# Antibody Fv variants against a stress-response A/B barrel protein

The target is a bacterial stress-response A/B barrel domain-containing protein.

Target, whose residues carry no prefix: MTHNVFFWLKDNQNIKLFESEAIKLTLIDSVDRGTLGKTALTPEREVTDKSFTYHLSLSFSNIDAHNAYQDDSIHKDFVSKCKDMWERVIVYDTEDII

Starting Fv, with heavy (H:) and light (L:) chains each numbered sequentially: VH: QVQLVQSGAEVKKPGASVKVSCKAFGYTFTDYLMHWVRQAPGQGLEWVGWILFSKGETRYAQKFQGRVTMTRDTSISTAYMELSRLRSDDTAVYYCARQPLVDGNYGFSWGQGTMVTVSS VL: DIQMTQSPSSVSASVGDRVTIACQASQYTPAFFNWYQQRPGKAPQLLIYADTNLESGVPSRFSGSGSGTDFTLTINSLQPEDFATYYCQQAGIDSTTFGGGTKLEIK

A model of the two together, with the target as the first chain:
Amino acid sequence: MTHNVFFWLKDNQNIKLFESEAIKLTLIDSVDRGTLGKTALTPEREVTDKSFTYHLSLSFSNIDAHNAYQDDSIHKDFVSKCKDMWERVIVYDTEDII
Amino acid sequence: QVQLVQSGAEVKKPGASVKVSCKAFGYTFTDYLMHWVRQAPGQGLEWVGWILFSKGETRYAQKFQGRVTMTRDTSISTAYMELSRLRSDDTAVYYCARQPLVDGNYGFSWGQGTMVTVSS
Amino acid sequence: DIQMTQSPSSVSASVGDRVTIACQASQYTPAFFNWYQQRPGKAPQLLIYADTNLESGVPSRFSGSGSGTDFTLTINSLQPEDFATYYCQQAGIDSTTFGGGTKLEIK
């Protein structure tokens, strides 16, 4: 399964702190793969939403691995350090069909 | 405070391998990177790589790819760095250095260093 | 590859002087800068972490400043115990890079 998190950061936030702490999430034991990205310079389209600041993408073997990630000390540390930096977060969790 | 205690000095011939150990004492979680950094006599600090103590995942500096192997044993809180096909310019003090991933200050806590001398 | 340019490579100064050491990364990464002091025959010791924060027990005459790729260590009112070698570090998750060092010698 894939855990997709879109962050909208408040103005004037410590971007380096957010990026460095979010990257540590990819080192959590139950995470298979992870990336942190920002809005890409693709052409503007009616269906394109470029308003987010960051996209965190984490893959897991199963839902139990996802739940272990949520309880991990690195994840709790990230939330503790960074939660006041964003104004909006949206999560899209997907299960692979193929 | 965590203390890092490294194995003793080593003298090796060119072409040999060396394995340096680094034992962590004190309150230890496995959520940390153990770095290895070397310093040739009279020279600066050179990063060799890290091992994620919990997972055993590694990252090596490109210069050392193919010659270095980092491992750990979580049951004895010990990290290892093995460097193979030694040459005289591998003569250096090798430090282990711990970087916490949780509740840390992002700086390194250093071991005392291990002198590795490579001479014919 | 990130390269760190640290300057000067050496400096001669007197007790009471102000010394500034500069460090520049070749490109930006989401990595913090740290500063270390190393005495001869000893392991490096942390002075400044996460760009500007003073490590516990380090005298207030040490300060770190900078942003982006350009960082500075300043020693105000140099003391006899400050004669050592200093290293900057860009501490990334995937890799870390040290500056070449600055040897601070007594004039």
């Amino acid at each position: 399964m894939t855990h997709n998190v879109f962050f909208w950061l408040k103005d004037n936030q410590n971007i380096k702190l957010f990026e460095s702490e979010a990257i540590k999430l990819t080192l959590i034991d139950s995470v298979d793969r992870g990336t942190l990205g920002k809005t890409a310079l693709t052409p503007e389209r009616e269906v394109t939403d470029k308003s987010f600041t960051y996209h965190l993408s984490l893959s897991f073997s199963n839902i139990d691995a996802h739940n272990a990630y949520q309880d991990d000390s690195i994840h709790k540390d990230f939330v503790s350090k960074c939660k006041d930096m964003w104004e909006r977060v949206i999560v899209y969790d997907t299960e692979d069909i193929i | 405070q965590v203390q890092l205690v490294q194995s003793g000095a080593e003298v090796k011939k060119p072409g040999a391998s060396v394995k340096v150990s680094c034992k962590a004492f004190g309150y230890t979680f496995t959520d940390y990177l153990m770095h290895w950094v070397r310093q040739a006599p009279g020279q600066g600090l050179e990063w060799v790589g890290w091992i994620l103590f919990s997972k055993g995942e590694t990252r090596y500096a490109q210069k050392f790819q193919g010659r270095v192997t980092m491992t750990r044993d979580t049951s004895i809180s010990t990290a290892y760095m093995e460097l193979s096909r030694l040459r005289s310019d591998d003569t250096a003090v090798y430090y282990c250095a711990r970087q916490p991933l949780v509740d840390g200050n992002y700086g390194f806590s250093w071991g005392q260093g291990t002198m590795v001398t490579v001479s014919s | 590859d990130i390269q760190m340019t640290q300057s000067p490579s050496s400096v001669s100064a007197s007790v009471g002087d102000r010394v500034t050491i500069a460090c520049q990364a070749s490109q930006y990464t989401p990595a913090f800068f740290n500063w270390y002091q190393q005495r001869p025959g000893k392991a490096p010791q942390l002075l400044i972490y996460a760009d500007t924060n003073l490590e516990s027990g380090v005298p207030s005459r040490f300060s770190g400043s900078g942003s982006g790729t350009d960082f500075t260590l300043t020693i105000n009112s140099l003391q006899p115990e400050d004669f050592a070698t200093y290293y900057c570090q860009q501490a990334g998750i995937d890799s870390t890079t040290f500056g070449g060092g600055t040897k601070l010698e007594i004039k």

All structures and outcomes here are computed predictions about the interface, not measurements.

## 1. H:p.Tyr106Phe and L:p.Tyr28Phe

Which word fits this mutant's predicted binding, stronger or weaker? Weaker.

H:Tyr106 in CDR-H3 hydrogen-bonds to the target's Glu21 and Lys81, and L:Tyr28 in CDR-L1 to Glu19. Without their hydroxyls, H:Phe106 merely rests against Ser20 and L:Phe28 finds no lasting partner. These charged helices seem to reward polar groups, though neither change is tested alone.

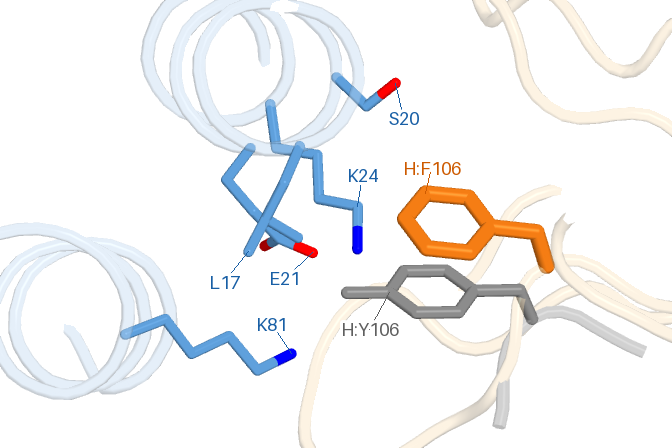
H:p.Tyr106Phe near Ser20, Glu21 and Lys81, with the old side chain gray, the new one orange and target residues blue. Throughout, dashed lines are the polar contacts of just the one model drawn; the description keeps to bonds found in a majority of the models.

## 2. H:p.Val102Ile and L:p.Pro30Leu

We need a binder at least as good as the current lead. Does this mutant clear that bar? No, it is predicted to fall short.

In CDR-H3, H:Ile102 keeps valine's contacts with Ile74 and Asp77 and adds Ser73. In CDR-L1, L:Leu30 keeps Glu19 but loses Ile23, and the hydrogen bond from L:Tyr28 to Glu19 disappears. Proline's rigid ring may help shape that loop.

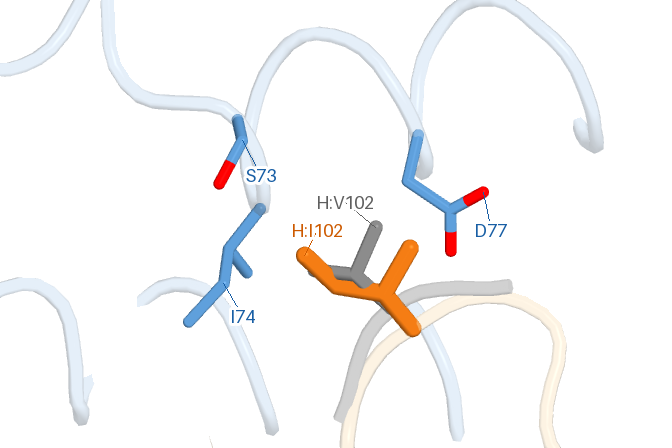
H:p.Val102Ile beside Ser73, Ile74 and Asp77.

## 3. H:p.Lys55Thr

Would we regret ordering this mutant? Not really: predicted binding is about the same, and the current lead stays.

Both side chains at this CDR-H2 position lie against Asp29 in a target loop, although H:Leu52 loses touch with Leu27 in the mutant. Lysine's charge apparently adds little here, even beside an acid.

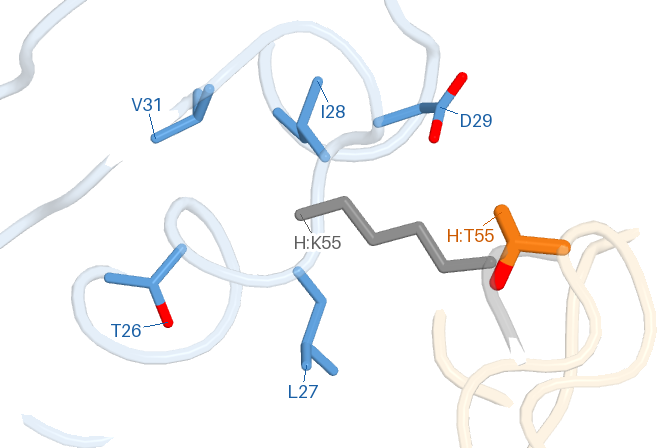
H:p.Lys55Thr near Leu27, Ile28 and Asp29.

## 4. H:p.Leu33Tyr, L:p.Ala31Asp and L:p.Asp51Leu

Can anyone tell me whether these changes make a weaker binder? Yes, a far weaker one in the prediction.

In the current lead, H:Leu33 in CDR-H1 grazes Leu27, while Lys16 makes a backbone hydrogen bond with L:Ala31 in CDR-L1 and a salt bridge with L:Asp51 in CDR-L2. The mutant cannot be placed reliably, so its contacts are unknown. Leucine cannot form that salt bridge, which is one plausible cause.

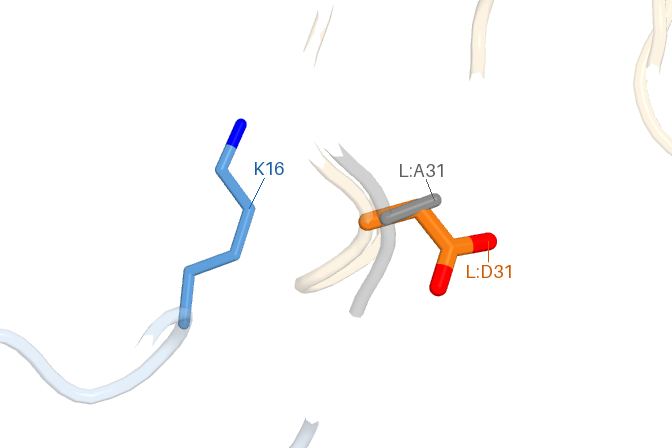
L:p.Ala31Asp near Lys16, with the mutant laid onto the earlier design's pose.

## 5. H:p.Ser54Lys and H:p.Asp103Asn

Stronger or weaker with this pair? Stronger, by prediction, and the mutant becomes the current lead.

In CDR-H2, H:Ser54 only brushes Asp29, whereas lysine reaches Asp72 for a salt bridge. In CDR-H3, asparagine removes a negative charge beside Asp77 and makes a backbone hydrogen bond with it. Elsewhere, H:Tyr106 trades its Lys81 bond for packing against Ser20 and Lys24, and L:Pro30 gains a backbone bond with Ser20. Both changes plausibly suit an acidic patch, but their contributions are not separated here.

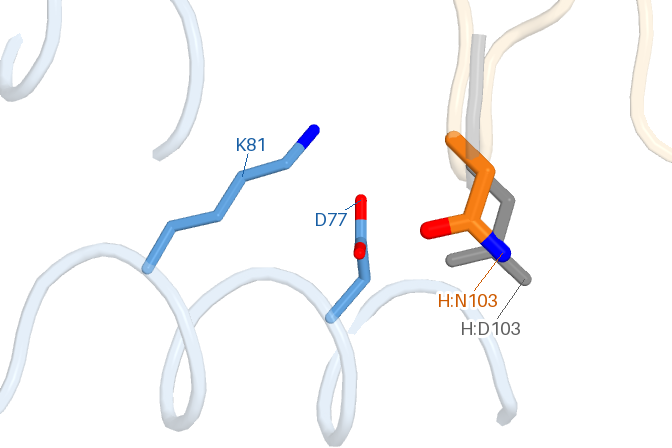
H:p.Asp103Asn beside Asp77 and Lys81.

## 6. H:p.Leu101Phe and L:p.Phe33His

Does this mutant at least match the current lead? No, its predicted binding falls far short.

H:Leu101 in CDR-H3 nestles among Lys24, Leu27 and Ile74, with a backbone hydrogen bond to Lys24. L:Phe33 in CDR-L1 hardly reaches Lys16. No trustworthy pose emerges for the mutant. A phenyl ring may be too bulky between the target's helices, or histidine may unsettle the light-chain loop.

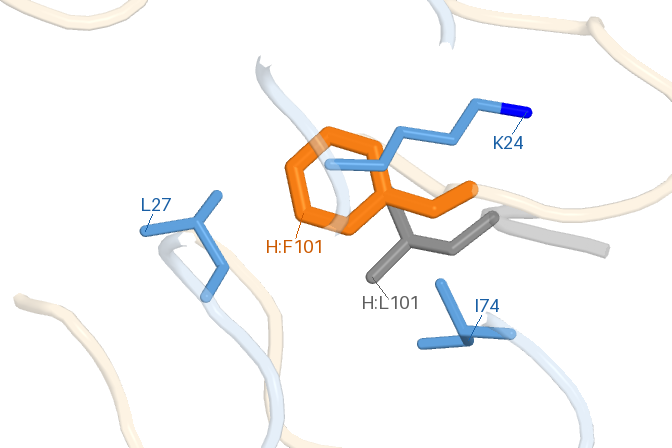
H:p.Leu101Phe among Lys24, Leu27 and Ile74.

## 7. H:p.Val102Tyr, H:p.Asn103Gln and L:p.Phe32Trp

Is this an order we would regret? Probably, as modelled binding gets worse.

In CDR-H3, H:Tyr102 loses valine's contact with Ile74, and H:Gln103 loses the backbone bond with Asp77. In CDR-L1, L:Trp32 still covers Lys16, Leu17 and Ser20 and adds a hydrogen bond to Ser20. Meanwhile, H:Lys54 loses its salt bridge, H:Asp31 its Ser73 bond and H:Leu101 its Lys24 packing. The larger side chains may displace the heavy chain.

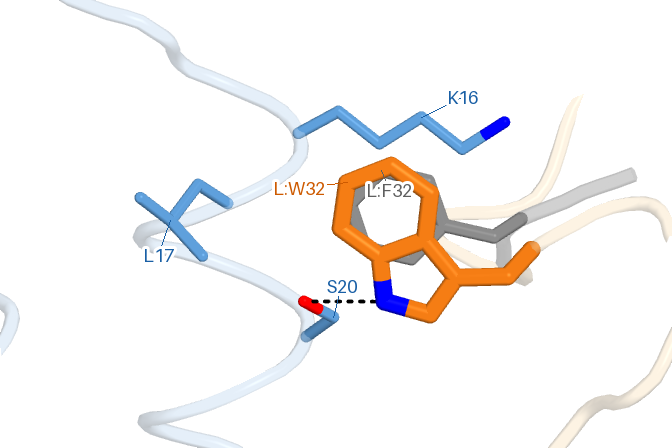
L:p.Phe32Trp against Lys16, Leu17 and Ser20.

## 8. L:p.Asp94Leu

Might this change weaken the binder? It is predicted to strengthen it, in fact, and is carried forward.

L:Asp94 in CDR-L3 has no consistent partner, while leucine settles against Ile23. That hydrophobic spot on the helix appears to prefer a nonpolar neighbor, enough to outweigh the lost contact between H:Leu101 and Leu27. As the only change, leucine gets the credit.

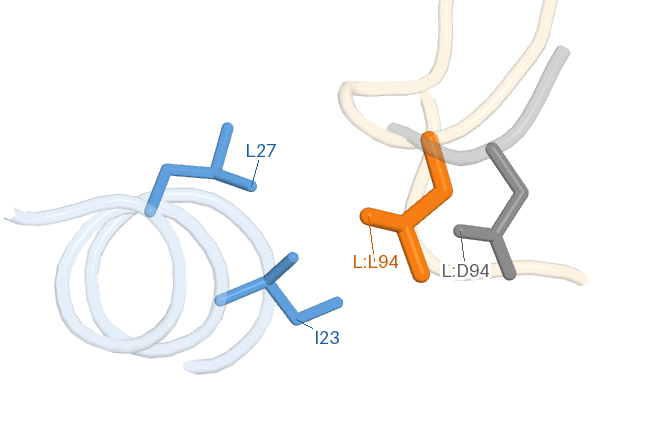
L:p.Asp94Leu near Ile23 and Leu27.

## 9. L:p.Ala31Tyr and L:p.Asp51Tyr

What is your word for binding with these tyrosines, stronger or weaker? Much weaker, the prediction says.

The backbone bond and salt bridge to Lys16 both vanish, and neither ring finds a stable contact. H:Asp31 also leaves Ser73 and Ile74, while H:Lys55 and H:Tyr106 form new hydrogen bonds. This suggests that the Fv shifts once Lys16 is released.

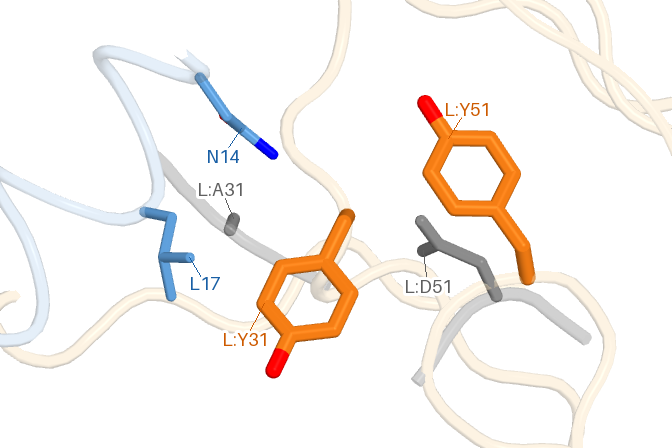
L:p.Ala31Tyr and L:p.Asp51Tyr near Asn14 and Leu17, with the old binder laid onto the new pose.

## 10. L:p.Phe32Asp, L:p.Asp51Thr and L:p.Leu94Ile

Does this trio meet the standard of the current lead? No, it is predicted to miss by a wide margin.

Each light-chain CDR loses something: L:Phe32's packing against Lys16 and Leu17, L:Asp51's salt bridge, and L:Leu94's contact with Ile23. None of the replacements engages the target steadily. An acid at L:32 apparently cannot stand in for the one at L:51, at least in this combination.

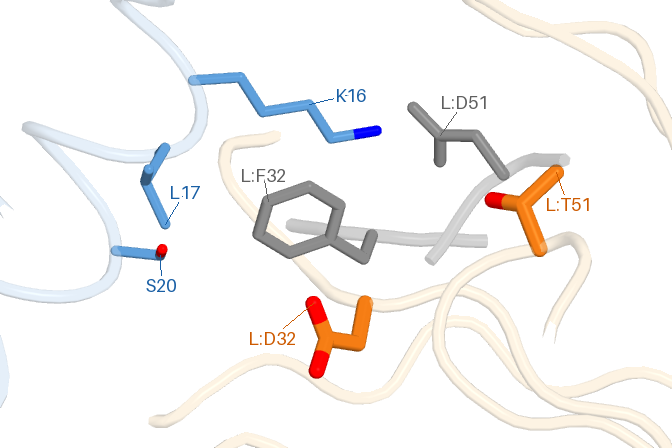
L:p.Phe32Asp and L:p.Asp51Thr near Lys16, Leu17 and Ser20.

## 11. H:p.Asn103Asp

Would we be sorry to order this reversal? Not really: computed binding is about equal, and the current lead keeps asparagine.

In this background H:Asn103 only skims Asp77 and Lys81. Aspartate puts a like charge back beside Asp77 at little apparent cost, hinting that mutant 5 owes more to its lysine.

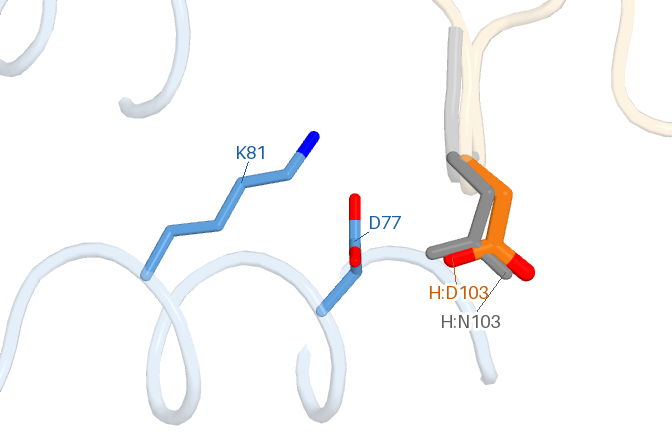
H:p.Asn103Asp beside Asp77 and Lys81.

## 12. L:p.Asp51Ile

Could you tell me whether this single change gives a weaker binder? Yes, predicted binding is far weaker.

Isoleucine cannot pair with Lys16 and makes no lasting contact. H:Asp31 again leaves Ser73 and Ile74, and new contacts from H:Lys55 to Ile28 and H:Leu101 to Leu27 do not compensate. This isolates L:Asp51, and the loss of its salt bridge could also account for much of mutants 4, 9 and 10.

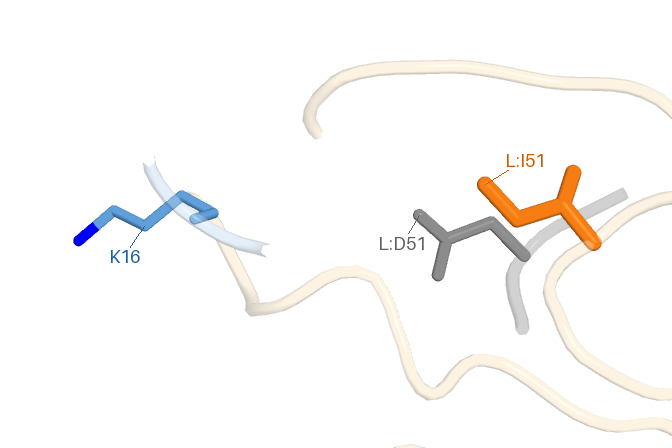
L:p.Asp51Ile near Lys16.

## 13. H:p.Lys54Ser, H:p.Pro100Ser and H:p.Asn103Asp

Take your pick for this mutant: stronger or weaker? Weaker, as modelled.

H:Ser54 exchanges the Asp72 salt bridge for a hydrogen bond to Asp29. H:Asp103 makes a backbone bond with Asp77 but brings a like charge close, and H:Val102 loses its Asp77 contact. Neither residue at H:100 holds the target, though removing proline might loosen CDR-H3. The cause cannot be assigned to one change.

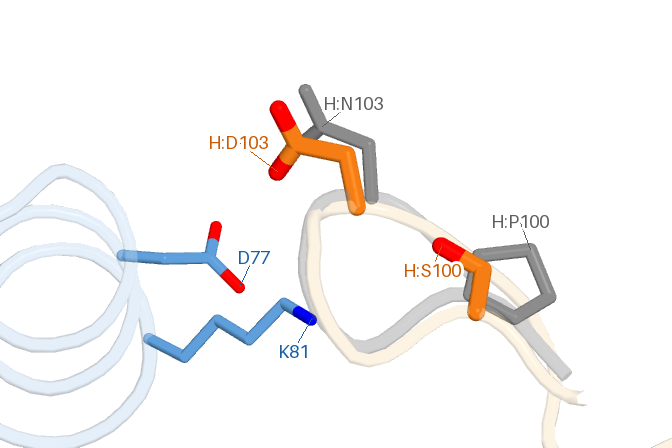
H:p.Asn103Asp and H:p.Pro100Ser, with Asp77 and Lys81.

## 14. H:p.Phe29Ser, H:p.Lys54Ser and H:p.Gln99Leu

Does this mutant clear the bar set by the current lead? Yes, it is predicted to surpass it, and all three changes are kept.

H:Ser54 again swaps Asp72 for Asp29, so that salt bridge appears dispensable. Positions H:29 in CDR-H1 and H:99 in CDR-H3 have no persistent target contact before or after. Yet H:Leu33 and H:Leu101 now press against Leu27, and L:Ile93 against Ser20, while L:Pro30 loses its Ser20 backbone bond. The loops may be reshaped from within, since the changed residues' own contacts do not explain the gain.

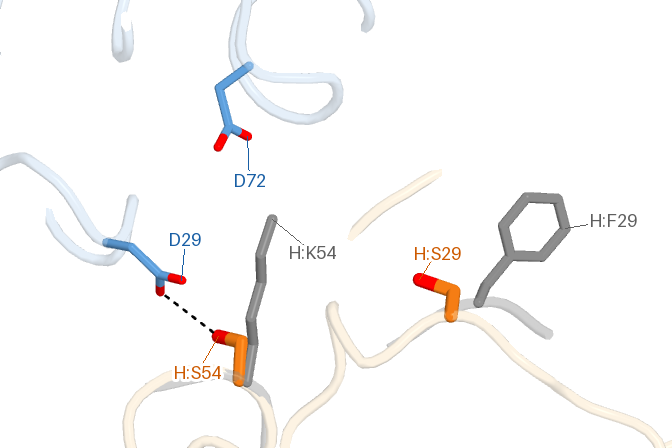
H:p.Lys54Ser and H:p.Phe29Ser, with the target's Asp29 and Asp72.

## 15. H:p.Asp31Asn, H:p.Glu57Leu and H:p.Val102Ile

Any regrets if we order this mutant? Not really: expected binding is about unchanged, so the current lead stays.

In CDR-H1, H:Asn31 removes a like charge near Asp72, keeps the Ile74 contact and hydrogen-bonds to Ser73. In CDR-H2, H:Leu57 only grazes Leu27, as glutamate does. H:Ile102 keeps Ser73 and Ile74, but both it and H:Asn103 lose their hold on Asp77. Gains and losses may cancel.

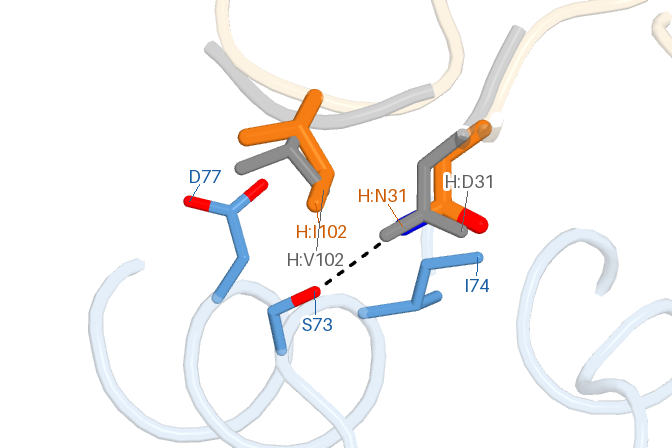
H:p.Val102Ile and H:p.Asp31Asn near Ser73, Ile74 and Asp77.

## What does this target want from a binder?

The best design overall is mutant 14, with a confidently modelled interface and far better predicted binding than the start. It carries H:p.Phe29Ser, H:p.Gln99Leu, H:p.Asp103Asn and L:p.Asp94Leu, with H:54 back at its starting serine.

Its sequence: VH: QVQLVQSGAEVKKPGASVKVSCKAFGYTSTDYLMHWVRQAPGQGLEWVGWILFSKGETRYAQKFQGRVTMTRDTSISTAYMELSRLRSDDTAVYYCARLPLVNGNYGFSWGQGTMVTVSS VL: DIQMTQSPSSVSASVGDRVTIACQASQYTPAFFNWYQQRPGKAPQLLIYADTNLESGVPSRFSGSGSGTDFTLTINSLQPEDFATYYCQQAGILSTTFGGGTKLEIK

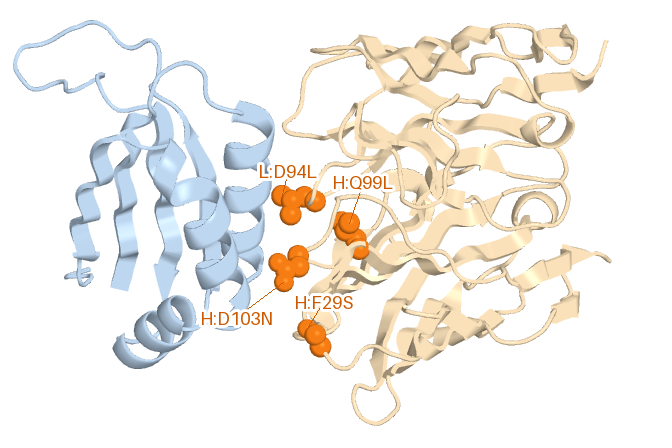
The final complex, with the target pale blue, the binder pale orange and side chains that differ from the start as orange spheres.

Most clearly, the predictions favor aspartate at L:51 to pair with Lys16, and leucine at L:94 to cover Ile23. Single changes support both.

With less certainty, they favor aliphatic side chains around Leu27 and Ile74: leucines at H:33, H:52 and H:101, and a compact residue such as valine at H:102. Along the helix from Lys16 to Lys24, they favor keeping small L:Ala31, rigid L:Pro30, aromatic L:Phe32 and the hydrogen bond from H:Tyr106 to Glu21. Charge seems to matter little at H:55 and H:103.

They argue against replacing L:Asp51, since every mutant that does so fares far worse. Combinations that put aromatic rings at H:101 or H:102, strip the interface tyrosines of their hydroxyls or remove loop prolines are also disfavored, though none of those changes is tested alone.